# Designing a minibinder for a Nitrososphaerota RNA methyltransferase

Target, an RNA methyltransferase from Nitrososphaerota (possibly a single domain): MSGVLTGLTSKDPIMISQGIQDMVTEEPWSVRYVRRIIPIQSVVNTDIDSIMEGIQHVRHHITDDDTWRVSIKKRNTSLSSQKIISDIAGMIPNKVSLESPDIIIHVEILGGITGVAALRPGDVFSLDKTKRSLSEN

Starting binder: MNEEIKYQMIIDYKKPKDEDFESKKELIEKVLLEILEALKYKKLGSKLILYDYENGKAVEKEIEN

Folding the sequences together gives this model.
């Protein structure tokens, strides 16, 4: 039993992500159900043009010296990941880094709606990633 | 100042292997509680609404710091 939720909140989800990350760091067993939290900065309809419009809305988070990559997660869509990546790469002149990006552009497709965000790696909570970093002491 | 809901996030969740749930809603309630605990850890109050991607609004809670 697993799934995806959309969350609406009155507080910055980057702070929520950091809070849950801190909880896991202090006590790894304190989080059992949440696997990942991705802050969303723009919500658009699921089509290429609307997604590119969402990227334009969030690209100001990328400074001239930031390296970047894209992360695409798809549910209930036939849109091509390669087309989305190619179009985003045409918009953003910054140097790509697949292994150590300063910014990750997230494209989270949930059927007819898509969430878009330009985030630092530490802004996203991943339970597995956080636990792995603790065990690599 | 009033608590305006203005932020969005996507949450992936999963049942632990060592627990059983009678419904997906019961599991989502546990997810809500974990997020509320993270808010408390940061000493934040918030209004929080979680929507199941397929089923719409699942849970809603408001807490004060």
């Amino acid at each position: 039993m697993s799934g995806v939720l959309t969350g609406l909140t009155s507080k910055d989800p980057i702070m929520i992500s950091q809070g849950i990350q801190d909880m896991v760091t202090e006590e790894p067993w304190s989080v059992r159900y949440v696997r990942r939290i991705i802050p969303i900065q723009s919500v658009v309809n699921t089509d290429i043009d609307s997604i590119m419009e969402g990227i334009q809305h969030v690209r100001h988070h990328i400074t001239d010296d930031d390296t970047w990559r894209v992360s695409i997660k798809k549910r209930n869509t036939s849109l091509s990941s390669q087309k989305i990546i190619s179009d985003i790469a045409g918009m953003i002149p910054n140097k790509v880094s697949l292994e150590s990006p300063d910014i990750i552009i997230h494209v989270e497709i949930l059927g007819g709606i898509t969430g878009v965000a330009a985030l630092r790696p530490g802004d996203v909570f991943s339970l597995d990633k956080t636990k792995r970093s603790l065990s690599e002491n | 100042m009033n608590e305006e809901i203005k932020y969005q996030m996507i949450i992936d969740y999963k049942k632990p292997k060592d627990e059983d749930f009678e419904s997906k809603k019961e599991l989502i309630e546990k997810v809500l509680l974990e997020i509320l605990e993270a808010l408390k850890y940061k000493k934040l109050g918030s209004k929080l609404i979680l929507y199941d991607y397929e089923n719409g609004k699942a849970v809603e809670k408001e807490i004060e710091n």

Every structure and outcome here is a computed prediction, not an experimental measurement.

## The binder's helix and loops

The binder is changed by E34D and A38L. What follows for predicted binding is a large impairment. D34 keeps the hydrogen bonds to the backbone of target R32, Y33 and V34. L38 spreads from target I20 to I16, G19 and M23, but binder E37 and Y41 lose their packing against M23, suggesting that leucine props the helix away. The start remains the working design.

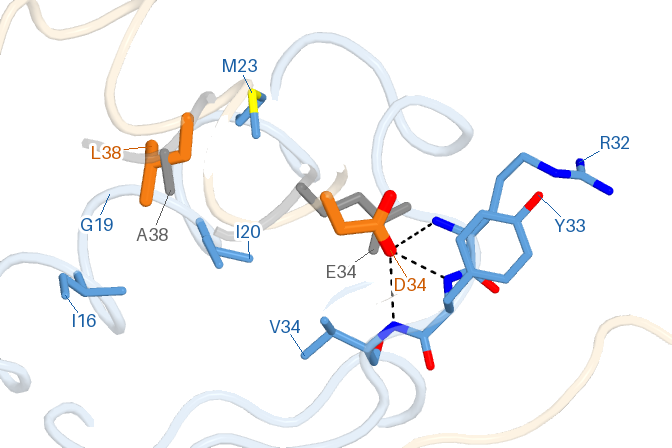
E34D and A38L beside target I20, M23 and R32 to V34, with old side chains gray, new ones orange and target residues blue. In every panel, a dashed line is a polar contact in that particular model; some don't hold up in repeat predictions, and the text doesn't count them.

With S23Y and L27M, binding to the target drops sharply, per model. Binder S23 only grazes target M1, and tyrosine finds no lasting partner. Binder L27 lies against both target M1 and Y33, whereas methionine keeps only Y33. Branched leucine may fill this space better; neither edit is kept.

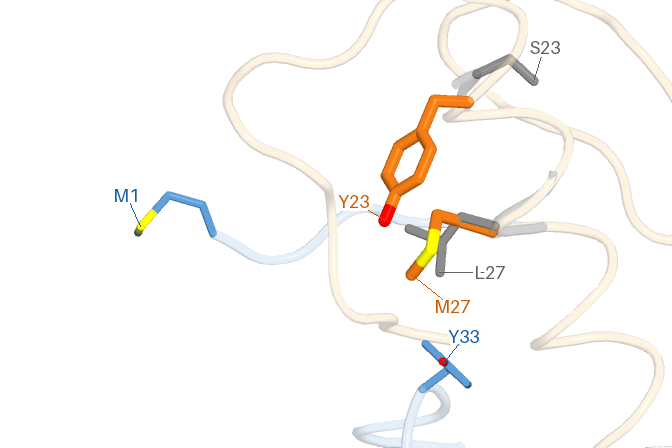
L27M and S23Y near target M1 and Y33.

K6T with P16G greatly weakens predicted binding. T6 preserves the backbone pairing with target T9. Glycine, however, gives up proline's packing against target R32 and Y33, and binder D18 loses its salt bridge to R32. A more flexible loop is a plausible cause, and the pair is dropped.

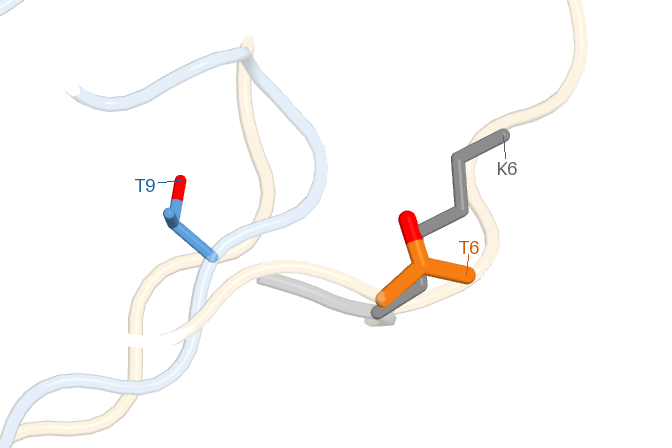
K6T beside target T9.

## The paired strands and the N-terminal loop

E37Q in the binder's helix and I49M in its second strand weaken modelled binding. Q37 still rests on target M23, and M49 still pairs with the backbone of target L8. The contacts leave this setback unexplained, and the working design stays.

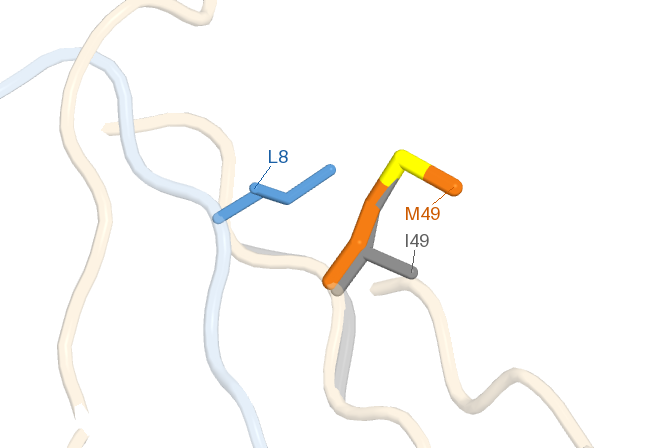
I49M beside target L8.

I11V and Y51I, one in each strand, render the binder more potent at binding the target, as predicted by the model. V11 retains the backbone pairing with target L5; I51 retains that with T6 and still packs against L8. Nearby, binder I49 gains packing on target L8, and binder M9 on T9. Smaller, β-branched side chains may help the strands settle, though neither edit can be credited alone. Both enter the working design.

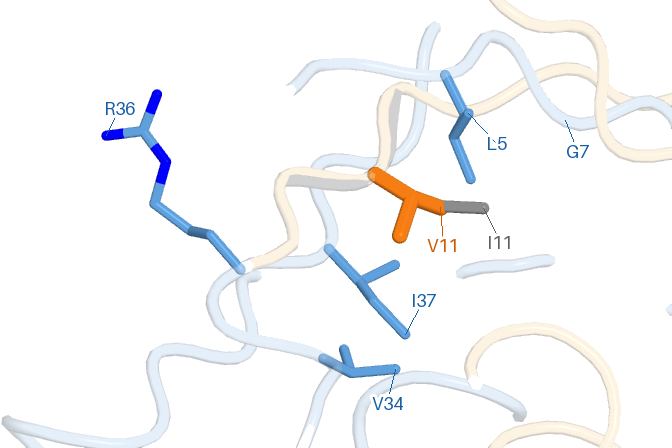
I11V among target L5, G7, V34, R36 and I37.

The binder's N-terminal loop is changed by E4L and I5Y. What follows for computed binding is impairment, so both are set aside. Position 4 goes from brushing target S10 to pairing with its backbone. Yet Y5 touches only target L8, where isoleucine covers T9 as well, so the ring may fit less well.

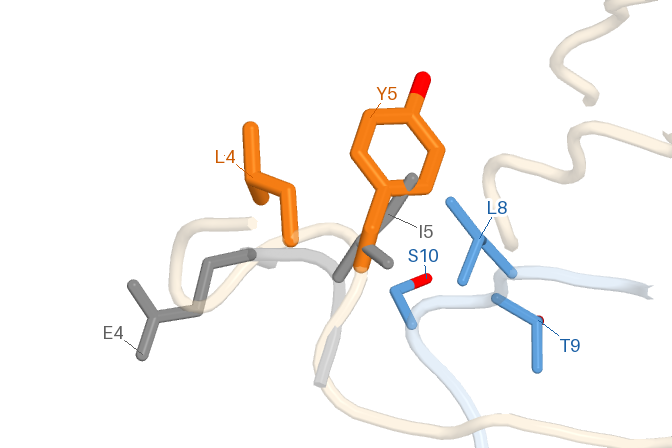
I5Y and E4L near target L8, T9 and S10.

With I5G and I51M, binding falls steeply, per model, and the pair is discarded. Glycine abandons target L8 and T9, while M51 keeps its backbone link to target T6 but leaves L8. Binder K6 also unpairs from target T9. Removing nonpolar cover from L8 at both positions probably contributes.

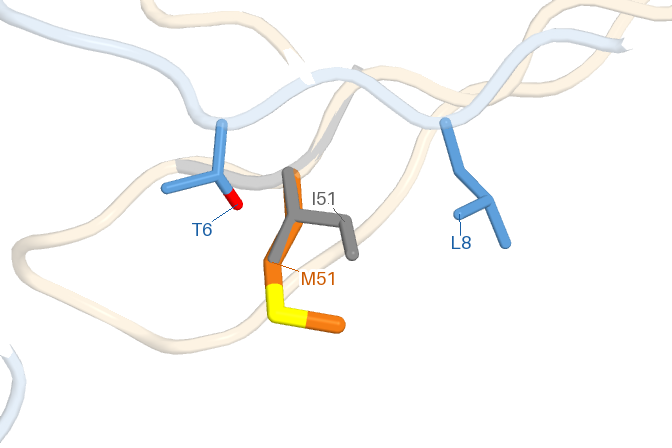
I51M beside target T6 and L8.

D12Q with Y13L, in the first strand, greatly weakens predicted binding. Binder D12 forms salt bridges with target R36, K73 and R75; neutral glutamine offers hydrogen bonds to R35 and R36 instead. L13 keeps tyrosine's packing on target G3 and L5 but misses S2 and V4. Lost charge and lost surface could both matter, and neither edit stays.

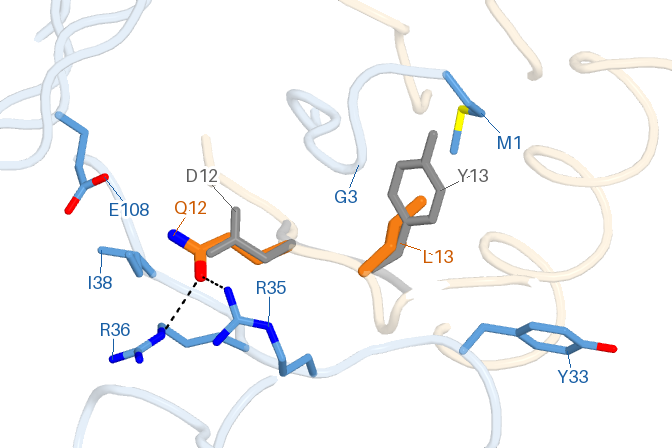
D12Q and Y13L near target G3, R35 and R36.

I49H and L50M, neighbors in the binder's second strand, weaken modelled binding and are left behind. M50 extends from target L5 to T6 and G7, but H49 loses both the packing and the backbone pairing with target L8. Polar histidine seems a poor partner for that leucine.

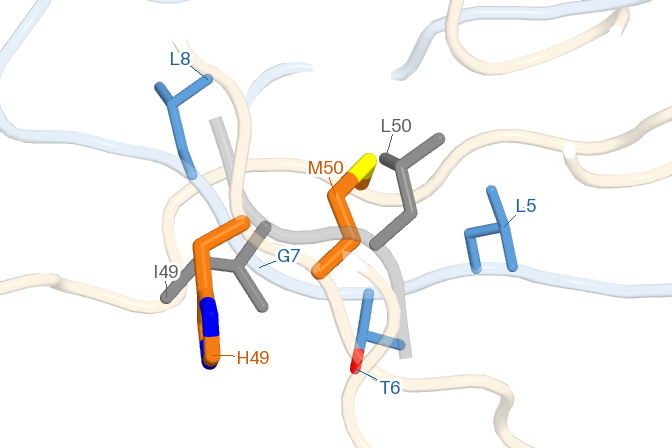
L50M and I49H along target L5 to L8.

## Charged and polar sites on the first strand and helix

E4D and E34R render the binder far less potent in the prediction. Position 4 hardly touches target S10 either way. Binder E34 hydrogen-bonds to the backbone of target R32, Y33 and V34, probably by accepting from the amide groups. Arginine, a donor, loses these bonds and reaches the backbone of target S30 instead. This reversal is the likelier cause, and the pair is rejected.

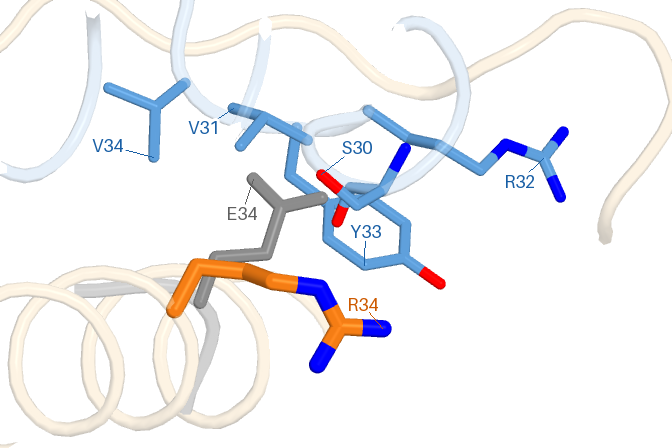
E34R beside target S30 to V34.

The binder is changed by Y7N and K14N. What follows for predicted binding is impairment. Binder Y7 lies across target T9 to P13; asparagine adds hydrogen bonds to the T9 and K11 backbone but stops covering S10 and D12. N14 retains target R35 and loses S2. The new bonds apparently cannot repay the lost packing, and the working design stands.

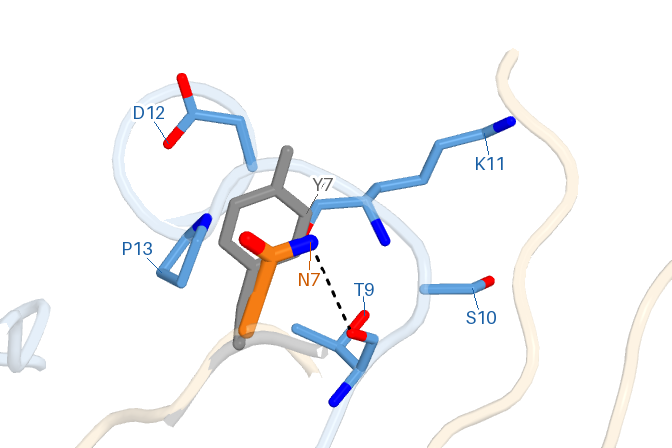
Y7N along target T9 to P13.

With E34D and K47R, binding holds about steady, per model, and neither is adopted. D34 loses packing against target R32 but preserves the hydrogen bonds to the R32 to V34 backbone. R47, like lysine, binds target S10 through its own backbone. Aspartate thus seems tolerable at position 34, casting suspicion on A38L in the first design.

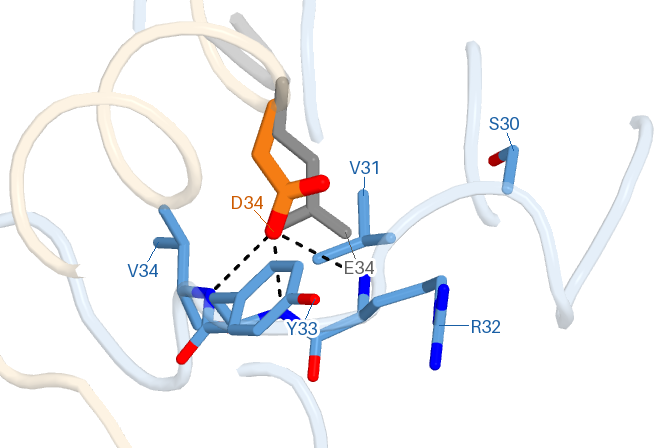
E34D beside target S30 to V34.

I5L with D12E weakens computed binding, and both are dropped. L5 adds target S10 to its contacts with L8 and T9. E12 keeps the salt bridge to target R36, but loses K73 and R75 and approaches the like-charged target E108. Position 12 appears to need aspartate's short reach as well as its charge.

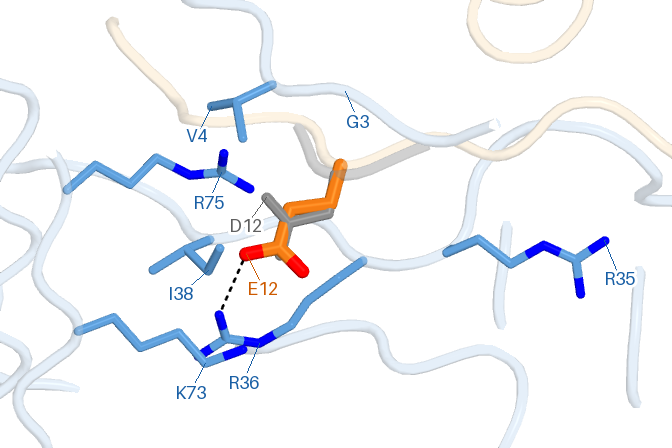
D12E among target R35, R36, K73 and R75.

K14E in the binder's first strand and L48V in its second strengthen predicted binding. Lysine at position 14 lies against the positively charged target R35; glutamate keeps that packing and adds a salt bridge. V48 settles on target T9, which leucine only skims. Charge matching is an appealing explanation, although valine may share the credit. Both join the working design.

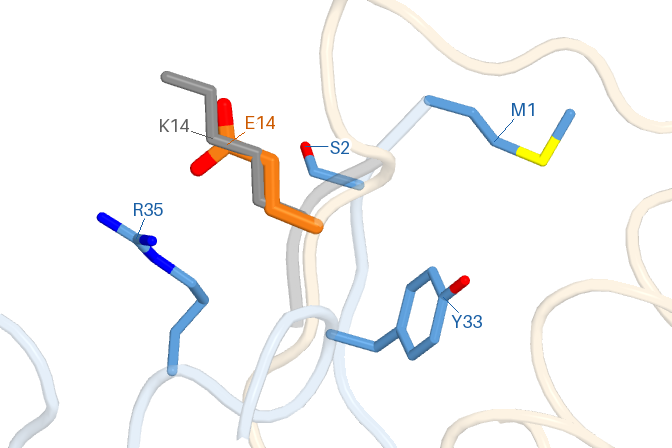
K14E near target M1, S2, Y33 and R35.

Q8T and K30R render the binder neither appreciably more nor less potent in the model. T8 reproduces glutamine's packing on target L8 and I40 and its backbone pairing with I40. R30, in the helix, still lies against target Y33 and adds a hydrogen bond to it. Both positions seem accommodating, but the edits are not carried forward.

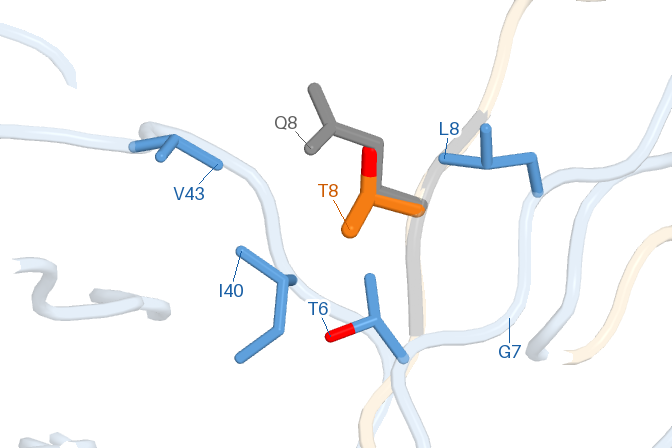
Q8T among target L8, I40 and V43.

## Around target Y33 and the neighboring surfaces

The binder is changed by K15F and K30L. What follows for predicted binding is impairment, so neither is retained. F15 keeps its backbone pairing with target M1 but shifts its packing from M1 to Y33, which L30 also touches. Binder F21 loses Y33, and binder P16 and D18 lose target R32, suggesting that the new ring disturbs the loop.

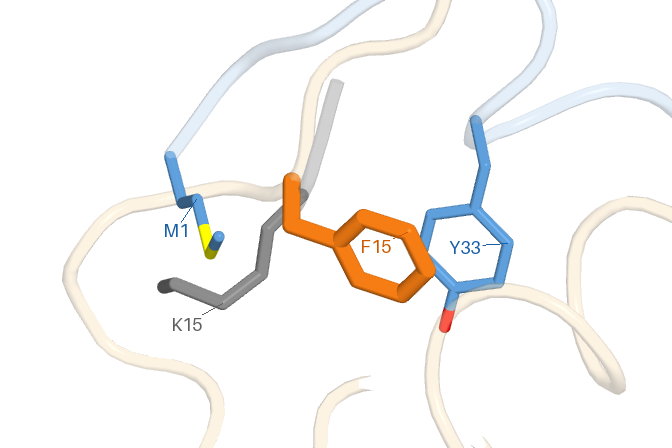
K15F near target M1 and Y33.

With E34D and A38L, now on the updated working design, binding drops sharply, per model. D34 holds its hydrogen bonds to the target backbone. L38 adds target I16 and M23 to alanine's G19 and I20, while binder I35 and L39 lose I16. Since E34D is tolerated alongside K47R, crowding by leucine is the likelier explanation. The pair is again discarded.

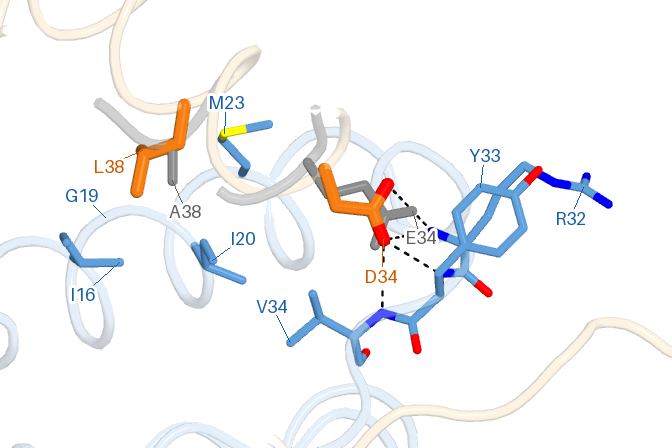
E34D and A38L near target I16, G19, I20, M23 and R32 to V34.

Q8T with Y13F leaves predicted binding essentially unchanged. T8 again keeps target L8 and I40, and F13 covers target S2 to L5 just as tyrosine does. Given leucine's smaller footprint, the ring seems to matter more than the hydroxyl. The working design is kept.

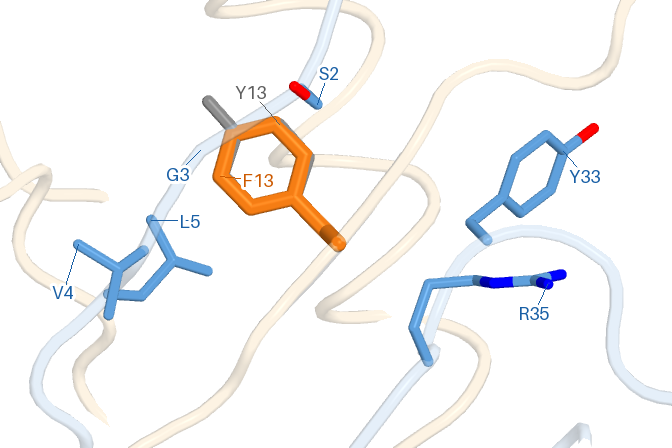
Y13F along target S2 to L5.

D18E and F21Y, in the loop before the binder's helix, weaken modelled binding. Binder D18 forms a salt bridge with target R32 and binder F21 packs against target Y33, but neither replacement holds a steady contact. Even an added methylene or hydroxyl may upset this loop, and neither edit is kept.

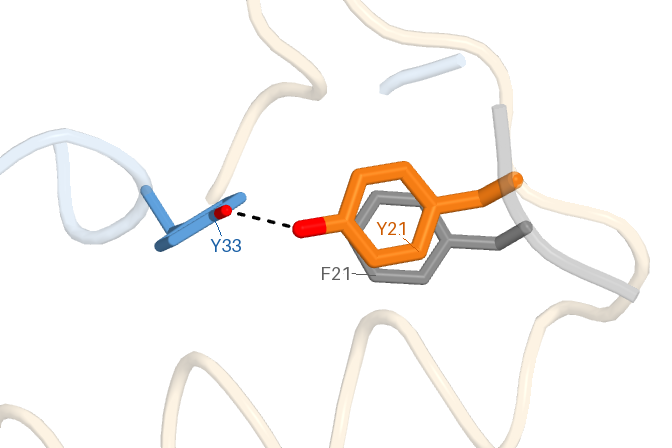
F21Y beside target Y33.

## What the target asks of a binder

The best design carries I11V, K14E, L48V and Y51I, and is predicted to bind better than the start, with a confidently modelled interface: MNEEIKYQMIVDYEKPKDEDFESKKELIEKVLLEILEALKYKKLGSKVILIDYENGKAVEKEIEN

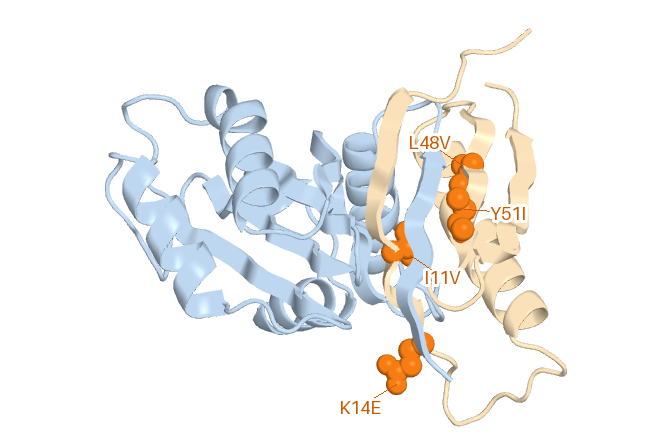
The final complex, with the target pale blue, the binder pale orange and side chains that differ from the start as orange spheres.

The predictions favor two binder strands that pair with the target's backbone, along M1 to S10 and Y33 to I40. Because the edits come in pairs, individual preferences remain inferences. Compact, branched nonpolar side chains suit binder positions 5, 11, 48, 49 and 51, around target L5 to T9. Aromatic rings suit position 7, over target S10 to P13, and position 13, over S2 to L5.

Acids are favored at specific binder sites: aspartate at 12 for target R36 and R75, glutamate at 14 for R35, and either at 34 for the R32 to V34 backbone. Binder P16, D18, F21 and L27 are best left in place around target M1, R32 and Y33, and position 38 is best kept small against target G19 and I20.

The predictions disfavor bulk at binder position 38, a positive charge at 34, a longer or neutral side chain at 12, histidine at 49 and glycine at 5 or 16. An added contact is of little use when neighboring residues lose theirs.